The target is a DUF4936 family protein from Sphaerotilus.

Target sequence: MTMSVSVSGGELYVYYRVPRADSGQAQTELFAVQEKLQERFPALQSQWLQRLENRDEMLTWMEIHRAPGGLDASTVAHICEMLMPWPSVRVGPRHVEVFASLPDRGAL

Starting minibinder: SLAEALLAEAEKTPPDMSVRMVLDGFAYSFRGYWLPTPDGGVIVVSVFERKPADDPNDADFRIIDLTARYYPPRR

Co-folded model of the target and the binder:
């Protein structure tokens, strides 16, 4: 049975694998798409991270996308669609998770 | 429509991206399929669906947005 949790907004976490040999191309592609995301969603704040522990030939990268007030479902879908092709050299799917802050006692 | 035909073909494989979220009493599902094109580009078929958040049956999802978008090869 589904447990329903009411959330005030979302943060988008995306991770995937990138061959170390292709990471330069991947980085160039992500810079380009970040510019397009910023143009389309001016309030979007995106971070790009690499896992500290990687296999020698494969990197794990993480993207974090957030906006003041959180992301709504429609915006998450649009961001996912824009990001789907990139980076073109990634291996496997883009793993996507949506998180929201737990309610602050003082704020509720 | 072309997007519907592409989705029918794309759904023969698992989606390349899948997202679930709950907001304002609804459960949402986004699925994306990456269909390579002969010119080195890709068509992304995107399905955005929802159902009541307390509904346990995934068969009750209804499509609220369906797109097919072409991304040309990087130049």
């Amino acid at each position: 049975m589904t447990m329903s949790v009411s959330v005030s907004g979302g943060e988008l976490y995306v991770y995937y694998r990138v061959p170390r040999a292709d990471s330069g191309q991947a980085q160039t592609e992500l810079f380009a798409v970040q510019e397009k995301l910023q143009e389309r969603f001016p309030a979007l704040q995106s971070q790009w991270l690499q896992r500290l522990e990687n296999r020698d030939e494969m990197l794990t990268w993480m993207e974090i996308h957030r906006a003041p007030g959180g992301l709504d479902a429609s915006t998450v879908a649009h961001i996912c669609e824009m990001l789907m092709p990139w980076p073109s050299v990634r291996v496997g799917p883009r793993h996507v998770e949506v998180f929201a802050s737990l309610p602050d006692r003082g704020a509720l | 429509s072309l997007a519907e035909a592409l989705l029918a073909e794309a759904e023969k494989t698992p989606p390349d991206m899948s997202v679930r979220m709950v907001l304002d009493g609804f459960a949402y599902s986004f699925r994306g399929y990456w269909l390579p094109t002969p010119d080195g580009g890709v068509i992304v078929v995107s399905v955005f669906e929802r159902k009541p958040a307390d509904d346990p049956n995934d068969a009750d999802f209804r499509i609220i947005d369906l797109t097919a978008r072409y991304y040309p090869p990087r130049r």

All structures and binding outcomes here are computed predictions, not laboratory measurements.

## Round 1: W34E

The binder's Trp34 rests against the target's Pro85 and Arg90. What happens if it becomes glutamate?

The mutation is predicted to stabilize the complex, so this design becomes the template for further mutations. Glu34 touches target Met84 and forms salt bridges with Arg90 and Arg94. This arginine-rich patch probably suits a smaller, polar side chain better than a bulky ring.

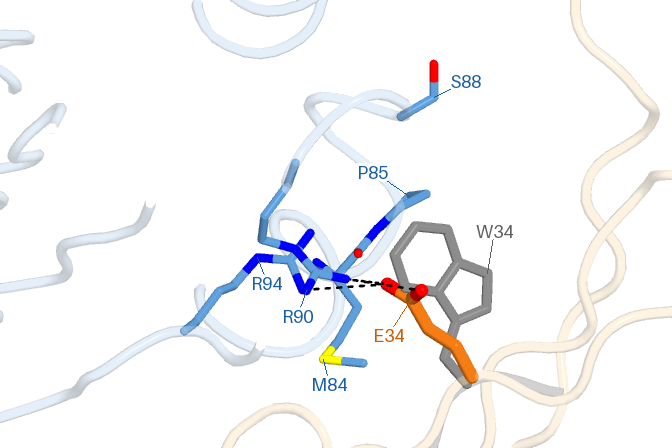
W34E near target Met84, Pro85, Arg90 and Arg94, with the old side chain gray, the new one orange and target residues blue. Each close-up shows one of several predicted models, with close polar atoms joined by dashes; the text follows the consensus of the predictions, so the two can differ.

## Round 2: D16N

Binder Asp16 makes a backbone-to-backbone hydrogen bond with target Arg94. How does its neutral counterpart, asparagine, compare?

It is predicted to bind more weakly, and Asp16 stays. Asn16 keeps the backbone bond and adds contact with target Met84, so the contacts offer no clear explanation.

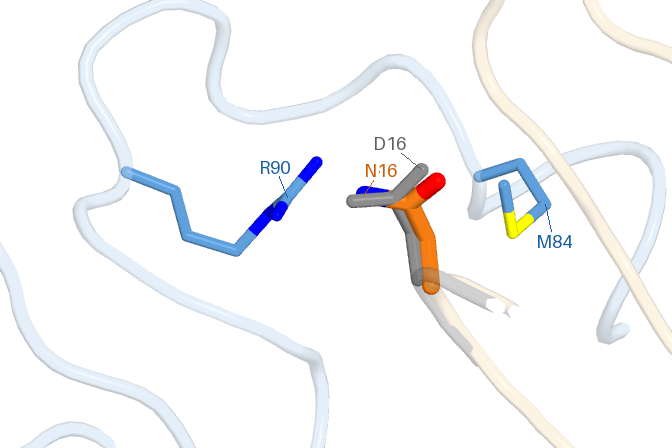
D16N beside target Met84 and Arg90.

## Round 3: E34V+S46W+D65N

Binder Glu34 pairs with the target's arginines, Ser46 touches target Glu81, and Asp65 holds a like charge near that glutamate. What do valine, tryptophan and asparagine do in their places?

Together they are predicted to destabilize the complex greatly, and are dropped. Val34 only grazes target Met84, Trp46 lies against Glu81 and Met84, and Asn65 hardly reaches Glu81. Binder Arg74 also leaves target Trp86. Losing the polar group at position 34 may matter, but no mutation is isolated.

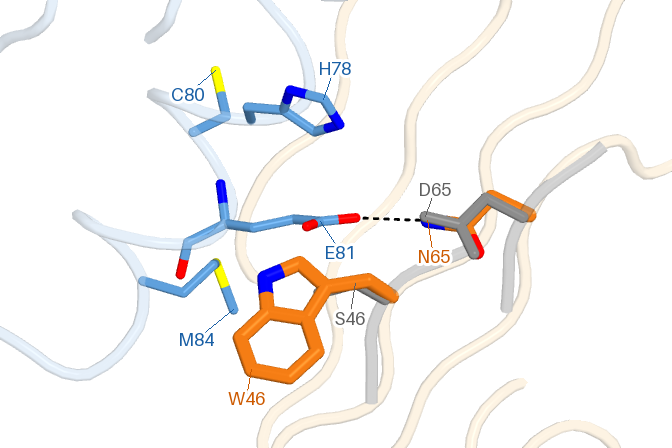
S46W and D65N with target His78, Cys80, Glu81 and Met84.

## Round 4: Y28K+Y33F+T67H

In the template, Tyr28 sits on target Ala73, Tyr33 brushes Met84, and Thr67 hydrogen-bonds to Glu81. What if they become lysine, phenylalanine and histidine?

Predicted binding is far weaker, so the template stands. The variant cannot be placed reliably on the target, leaving no new contacts to interpret.

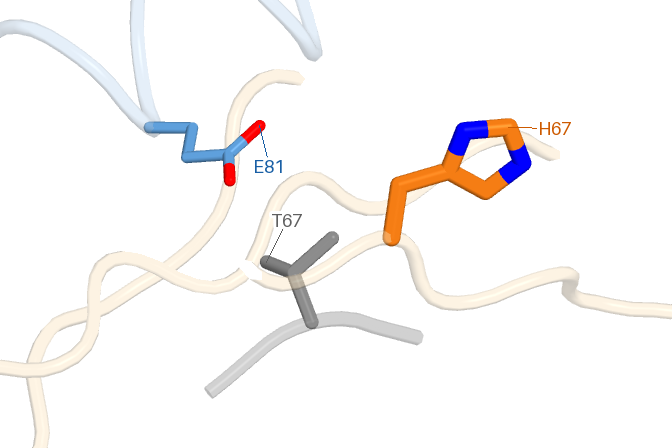
T67H near target Glu81, with the variant overlaid on the template's pose.

## Round 5: D16M

What does methionine do in place of binder Asp16, whose backbone bonds to target Arg94?

Predicted stability is about the same, and the template keeps aspartate. Met16 retains the bond and touches target Gly92, while binder Ser46 loses contact with target Glu81. Since methionine is neutral too, lost charge alone seems unlikely to explain the asparagine result.

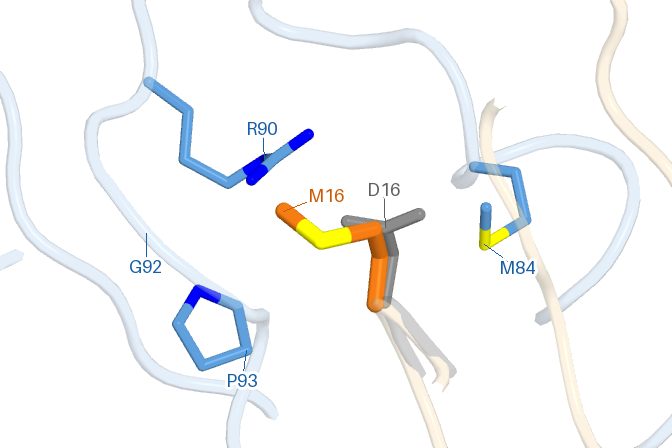
D16M among target Met84, Arg90, Gly92 and Pro93.

## Round 6: Y33Q+F48M+R74V

Binder Tyr33 skims target Met84, and Phe48 covers Ala73, Ser74 and Ala77 on a target helix. Binder Arg74 forms a salt bridge with target Glu29 and touches Trp86 and Ser88. How do glutamine, methionine and valine fare instead?

This set is predicted to destabilize the complex severely and is discarded. No dependable bound arrangement emerges. Removing the ring over the helix or the salt bridge could be responsible, though the mutations cannot be separated.

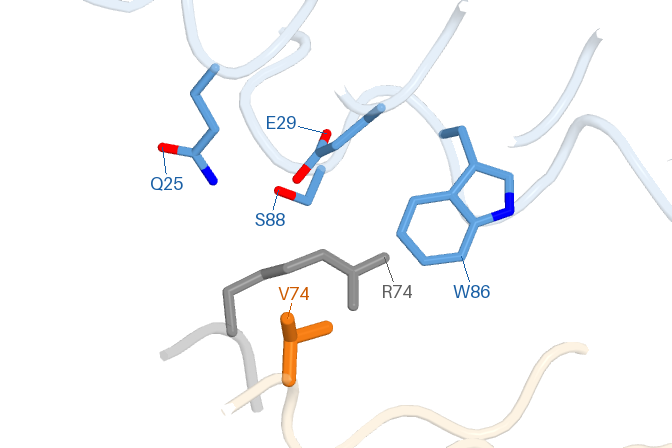
R74V overlaid on the template's pose, with target Gln25, Glu29, Trp86 and Ser88.

## Round 7: E34N

Binder Glu34 touches target Met84 and pairs with Arg90 and Arg94. What follows from swapping it for a shorter, neutral asparagine?

The variant is predicted to bind more tightly and becomes the template. Asn34 still touches target Met84 and now hydrogen-bonds to its backbone, although the salt bridges disappear, as does binder Asp16's backbone bond. Exposed salt bridges compete with water, so a well-placed neutral hydrogen bond may be worth more here.

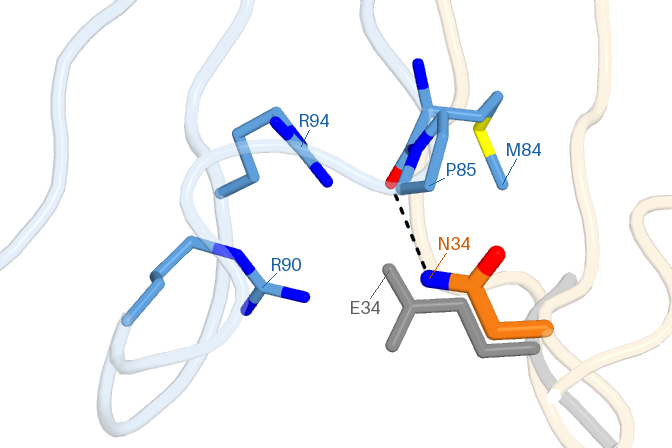
E34N with target Met84, Pro85, Arg90 and Arg94.

## Round 8: F26R

Binder Phe26 has no consistent contact with the target. Does changing it to arginine matter?

The design is predicted to bind far more weakly, so Phe26 remains. The variant's position on the target is uncertain, and contacts cannot explain the loss. One possibility is that the phenylalanine supports the binder's own fold.

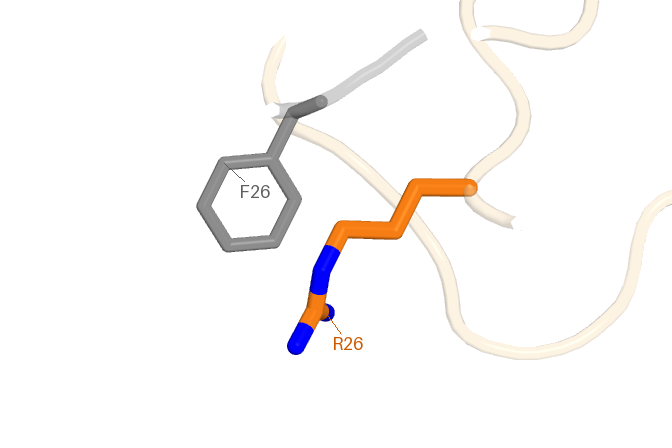
F26R overlaid on the template's pose, with no target residue close enough to draw.

## Round 9: L23Q+N34E+D65K

Binder Leu23 lies against target Asp72 and Ala73, Asn34 bonds to Met84's backbone, and Asp65 just reaches His78. What comes of glutamine, glutamate and lysine at these positions?

The combination is predicted to stabilize the complex, and all three enter the template. Gln23 hydrogen-bonds to target Ala73's backbone, Glu34 regains its arginine partners, and Lys65 forms a salt bridge with Glu81. Elsewhere in the binder, Asp16 recovers its backbone bond, Met17 reaches target Leu83 and Val42 meets Pro85, while Ser46 eases away from Glu81.

Because asparagine beat glutamate at position 34 alone, the gain plausibly comes from the new polar pairings at 23 or 65, though neither is tested separately.

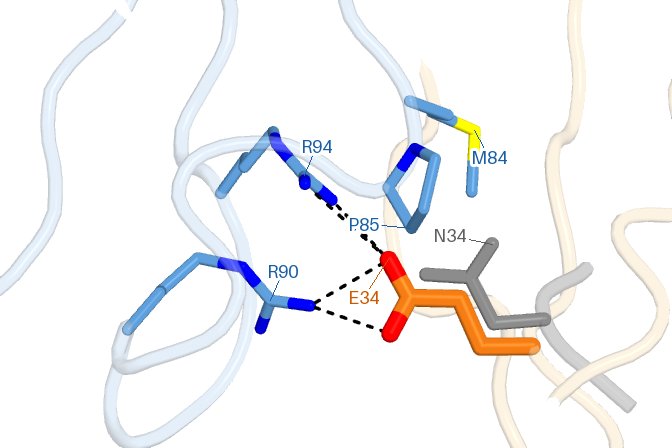
N34E beside target Met84, Pro85, Arg90 and Arg94.

## Round 10: S18F

Binder Ser18 makes only glancing contact with target Val96. What does a large phenylalanine ring change?

Predicted binding hardly moves, and serine stays. Phe18 also merely grazes Val96, probably because side chains alternate sides along a strand and this one points away from the interface.

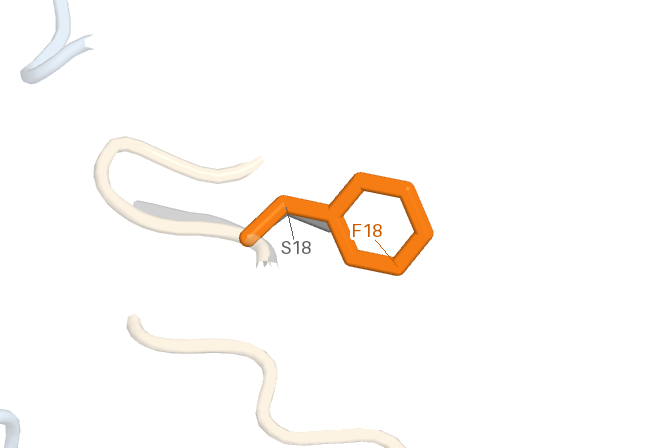
S18F, with no target residue near enough to show.

## Round 11: S46R

Binder Ser46 now lightly touches target Glu81 and Met84. How does a long, positive arginine fare here?

The complex is predicted to be about as stable as before, leaving the template unchanged. Arg46 hydrogen-bonds to the backbones of both residues. Binder Met21 gains contact with target Asp72, but Met17 loses Leu83, so gains and losses may cancel.

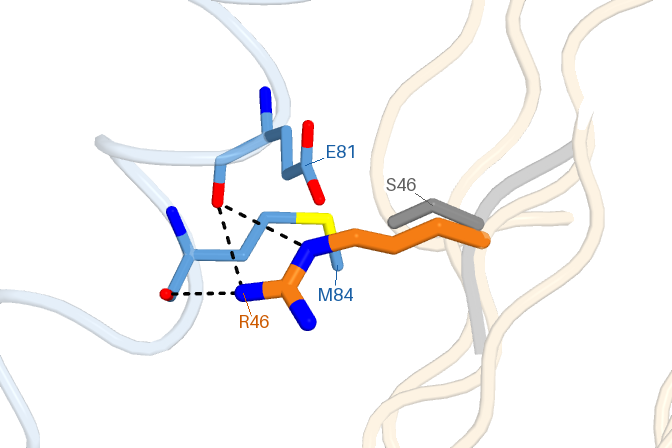
S46R next to target Glu81 and Met84.

## Round 12: F30N+T67V+Y71A

Binder Phe30 spans target Ala77, Cys80 and Glu81, Thr67 hydrogen-bonds to Glu81, and Tyr71 leans on Pro85 and Trp86. What happens with asparagine, valine and alanine instead?

Weaker binding is predicted, and the set is dropped. Asn30 retains only Ala77, Ala71 only Pro85, and Val67 touches Glu81 without a hydrogen bond. Binder Arg69 takes over the Glu81 salt bridge from Lys65, while Glu34 loses target Arg94. Reduced aromatic packing and rearranged polar contacts may both contribute.

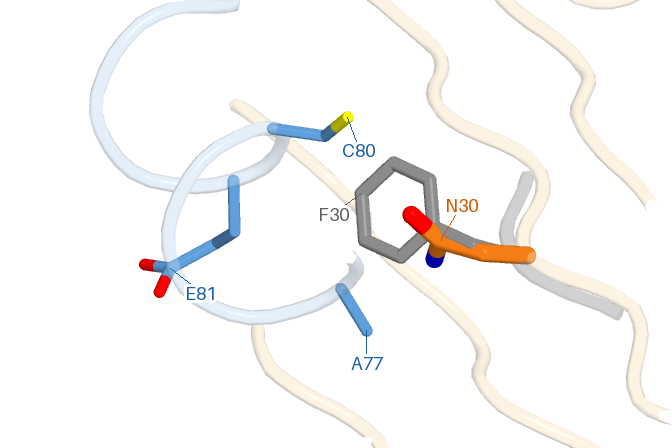
F30N facing target Ala77, Cys80 and Glu81.

## Round 13: S46N

What about asparagine in place of binder Ser46, at the fringe of target Glu81 and Met84?

Binding is predicted to be essentially unchanged, so serine is retained. Asn46 settles against Glu81 and binder Asp16 touches target Met84, but these contacts apparently add little.

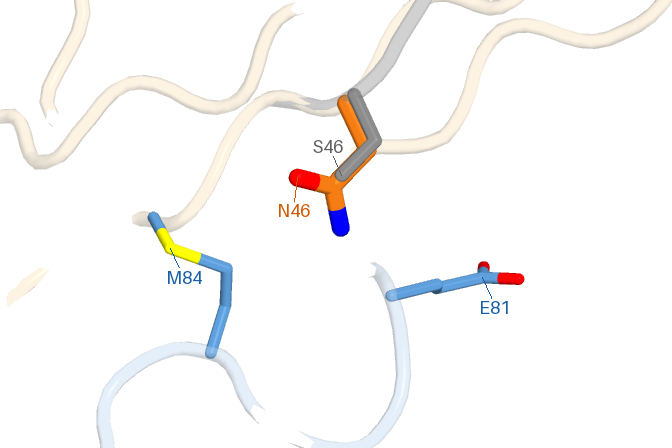
S46N with target Glu81 and Met84.

## Round 14: D16Y

Binder Asp16 meets target Arg94 backbone to backbone. What effect does tyrosine have there?

It is predicted to destabilize the complex and is not kept. Tyr16 preserves the bond and presses on target Met84, as asparagine did. Yet Asp16 touches Met84 in round 13 without a net penalty, so the cause remains unclear.

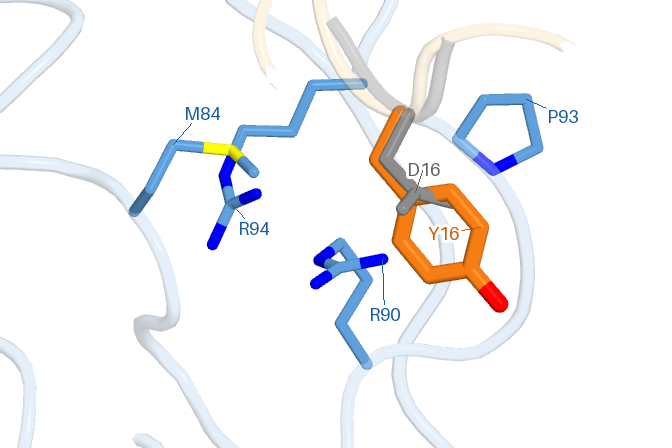
D16Y near target Met84, Arg90, Pro93 and Arg94.

## Round 15: V19M

Binder Val19 rests on Val96 in a target strand. Does a longer methionine make a difference?

Predicted stability stays level, and the template keeps valine. Met19 extends to target Val76 and Val98 as well, and binder Arg74 picks up target Gln25. The cost of ordering a flexible side chain may offset the extra packing.

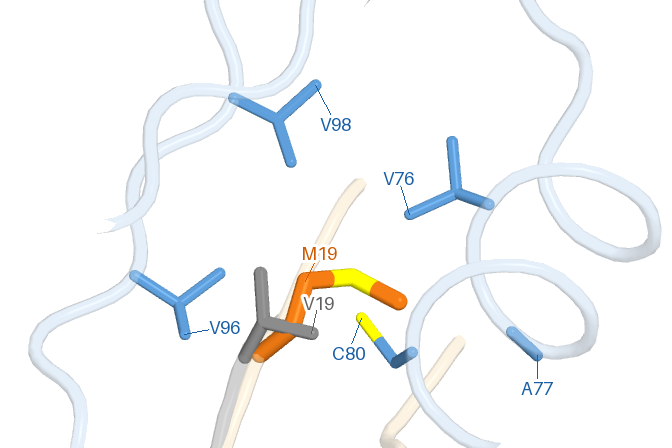
V19M among target Val76, Val96 and Val98.

## Round 16: M21D+S46K+T67Y

Binder Met21 nestles against target Ala73 and Val76, Ser46 skims Glu81 and Met84, and Thr67 bonds to Glu81. What do aspartate, lysine and tyrosine do here?

The variant is predicted to bind much more weakly and is set aside. It has no trustworthy bound structure. A charge against nonpolar Ala73 and Val76 could be costly, as could crowding around Glu81, but the blame cannot be assigned.

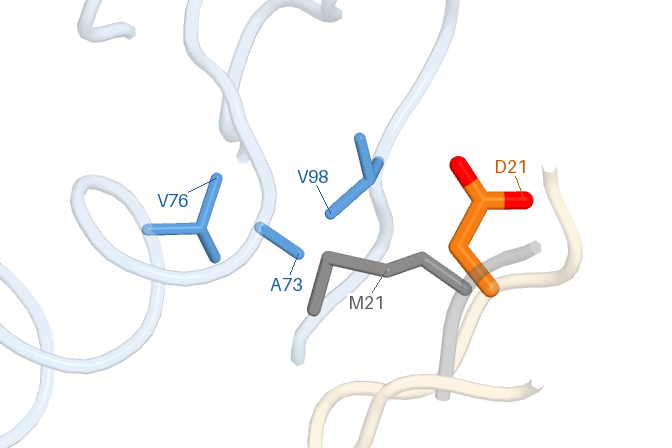
M21D overlaid on the template's pose, with target Ala73, Val76 and Val98.

## What the target wants

The best design comes from round 9. It differs from the start by L23Q+W34E+D65K and is predicted to bind far more tightly.

Final sequence: SLAEALLAEAEKTPPDMSVRMVQDGFAYSFRGYELPTPDGGVIVVSVFERKPADDPNDADFRIIKLTARYYPPRR

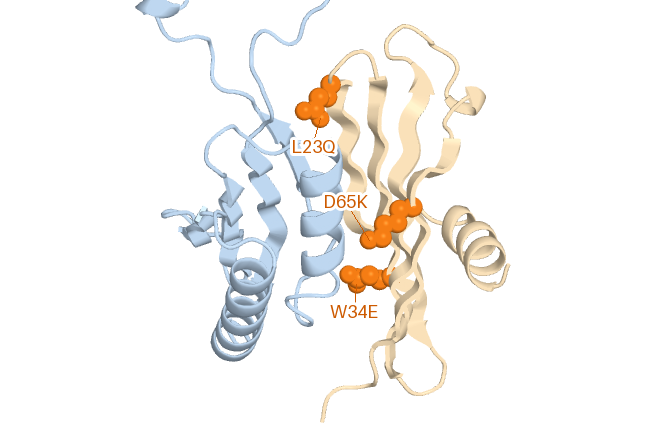
The final complex, with the target pale blue, the binder pale orange and side chains that differ from the start as orange spheres.

The predictions favor a binder sheet that lays nonpolar side chains along the target's helix and neighboring strand. Binder Met17, Val19 and Met21 together cover target Val76, Cys80, Met84 and Val96. The binder's aromatic Tyr28, Phe30 and Phe48 follow the target helix from Ala73 to Glu81, while its Val42, Val44 and Tyr71 meet the target loop around Pro85.

Around that core, they favor polar partners. The clearest evidence is at binder position 34, where glutamate or asparagine is preferred to tryptophan. The best design also offers Lys65 and Thr67 to target Glu81, Gln23 to the backbone of target Ala73, and Arg74 to target Glu29, although these positions are only ever changed in groups.

The predictions argue against asparagine or tyrosine at binder position 16, and against arginine in place of Phe26, despite its lack of steady target contact. Combinations that strip aromatic rings from the core, put a charge at 21 or replace Thr67 also fare poorly. Simply enlarging binder residues 18, 19 or 46 brings no predicted gain, even where it adds contacts.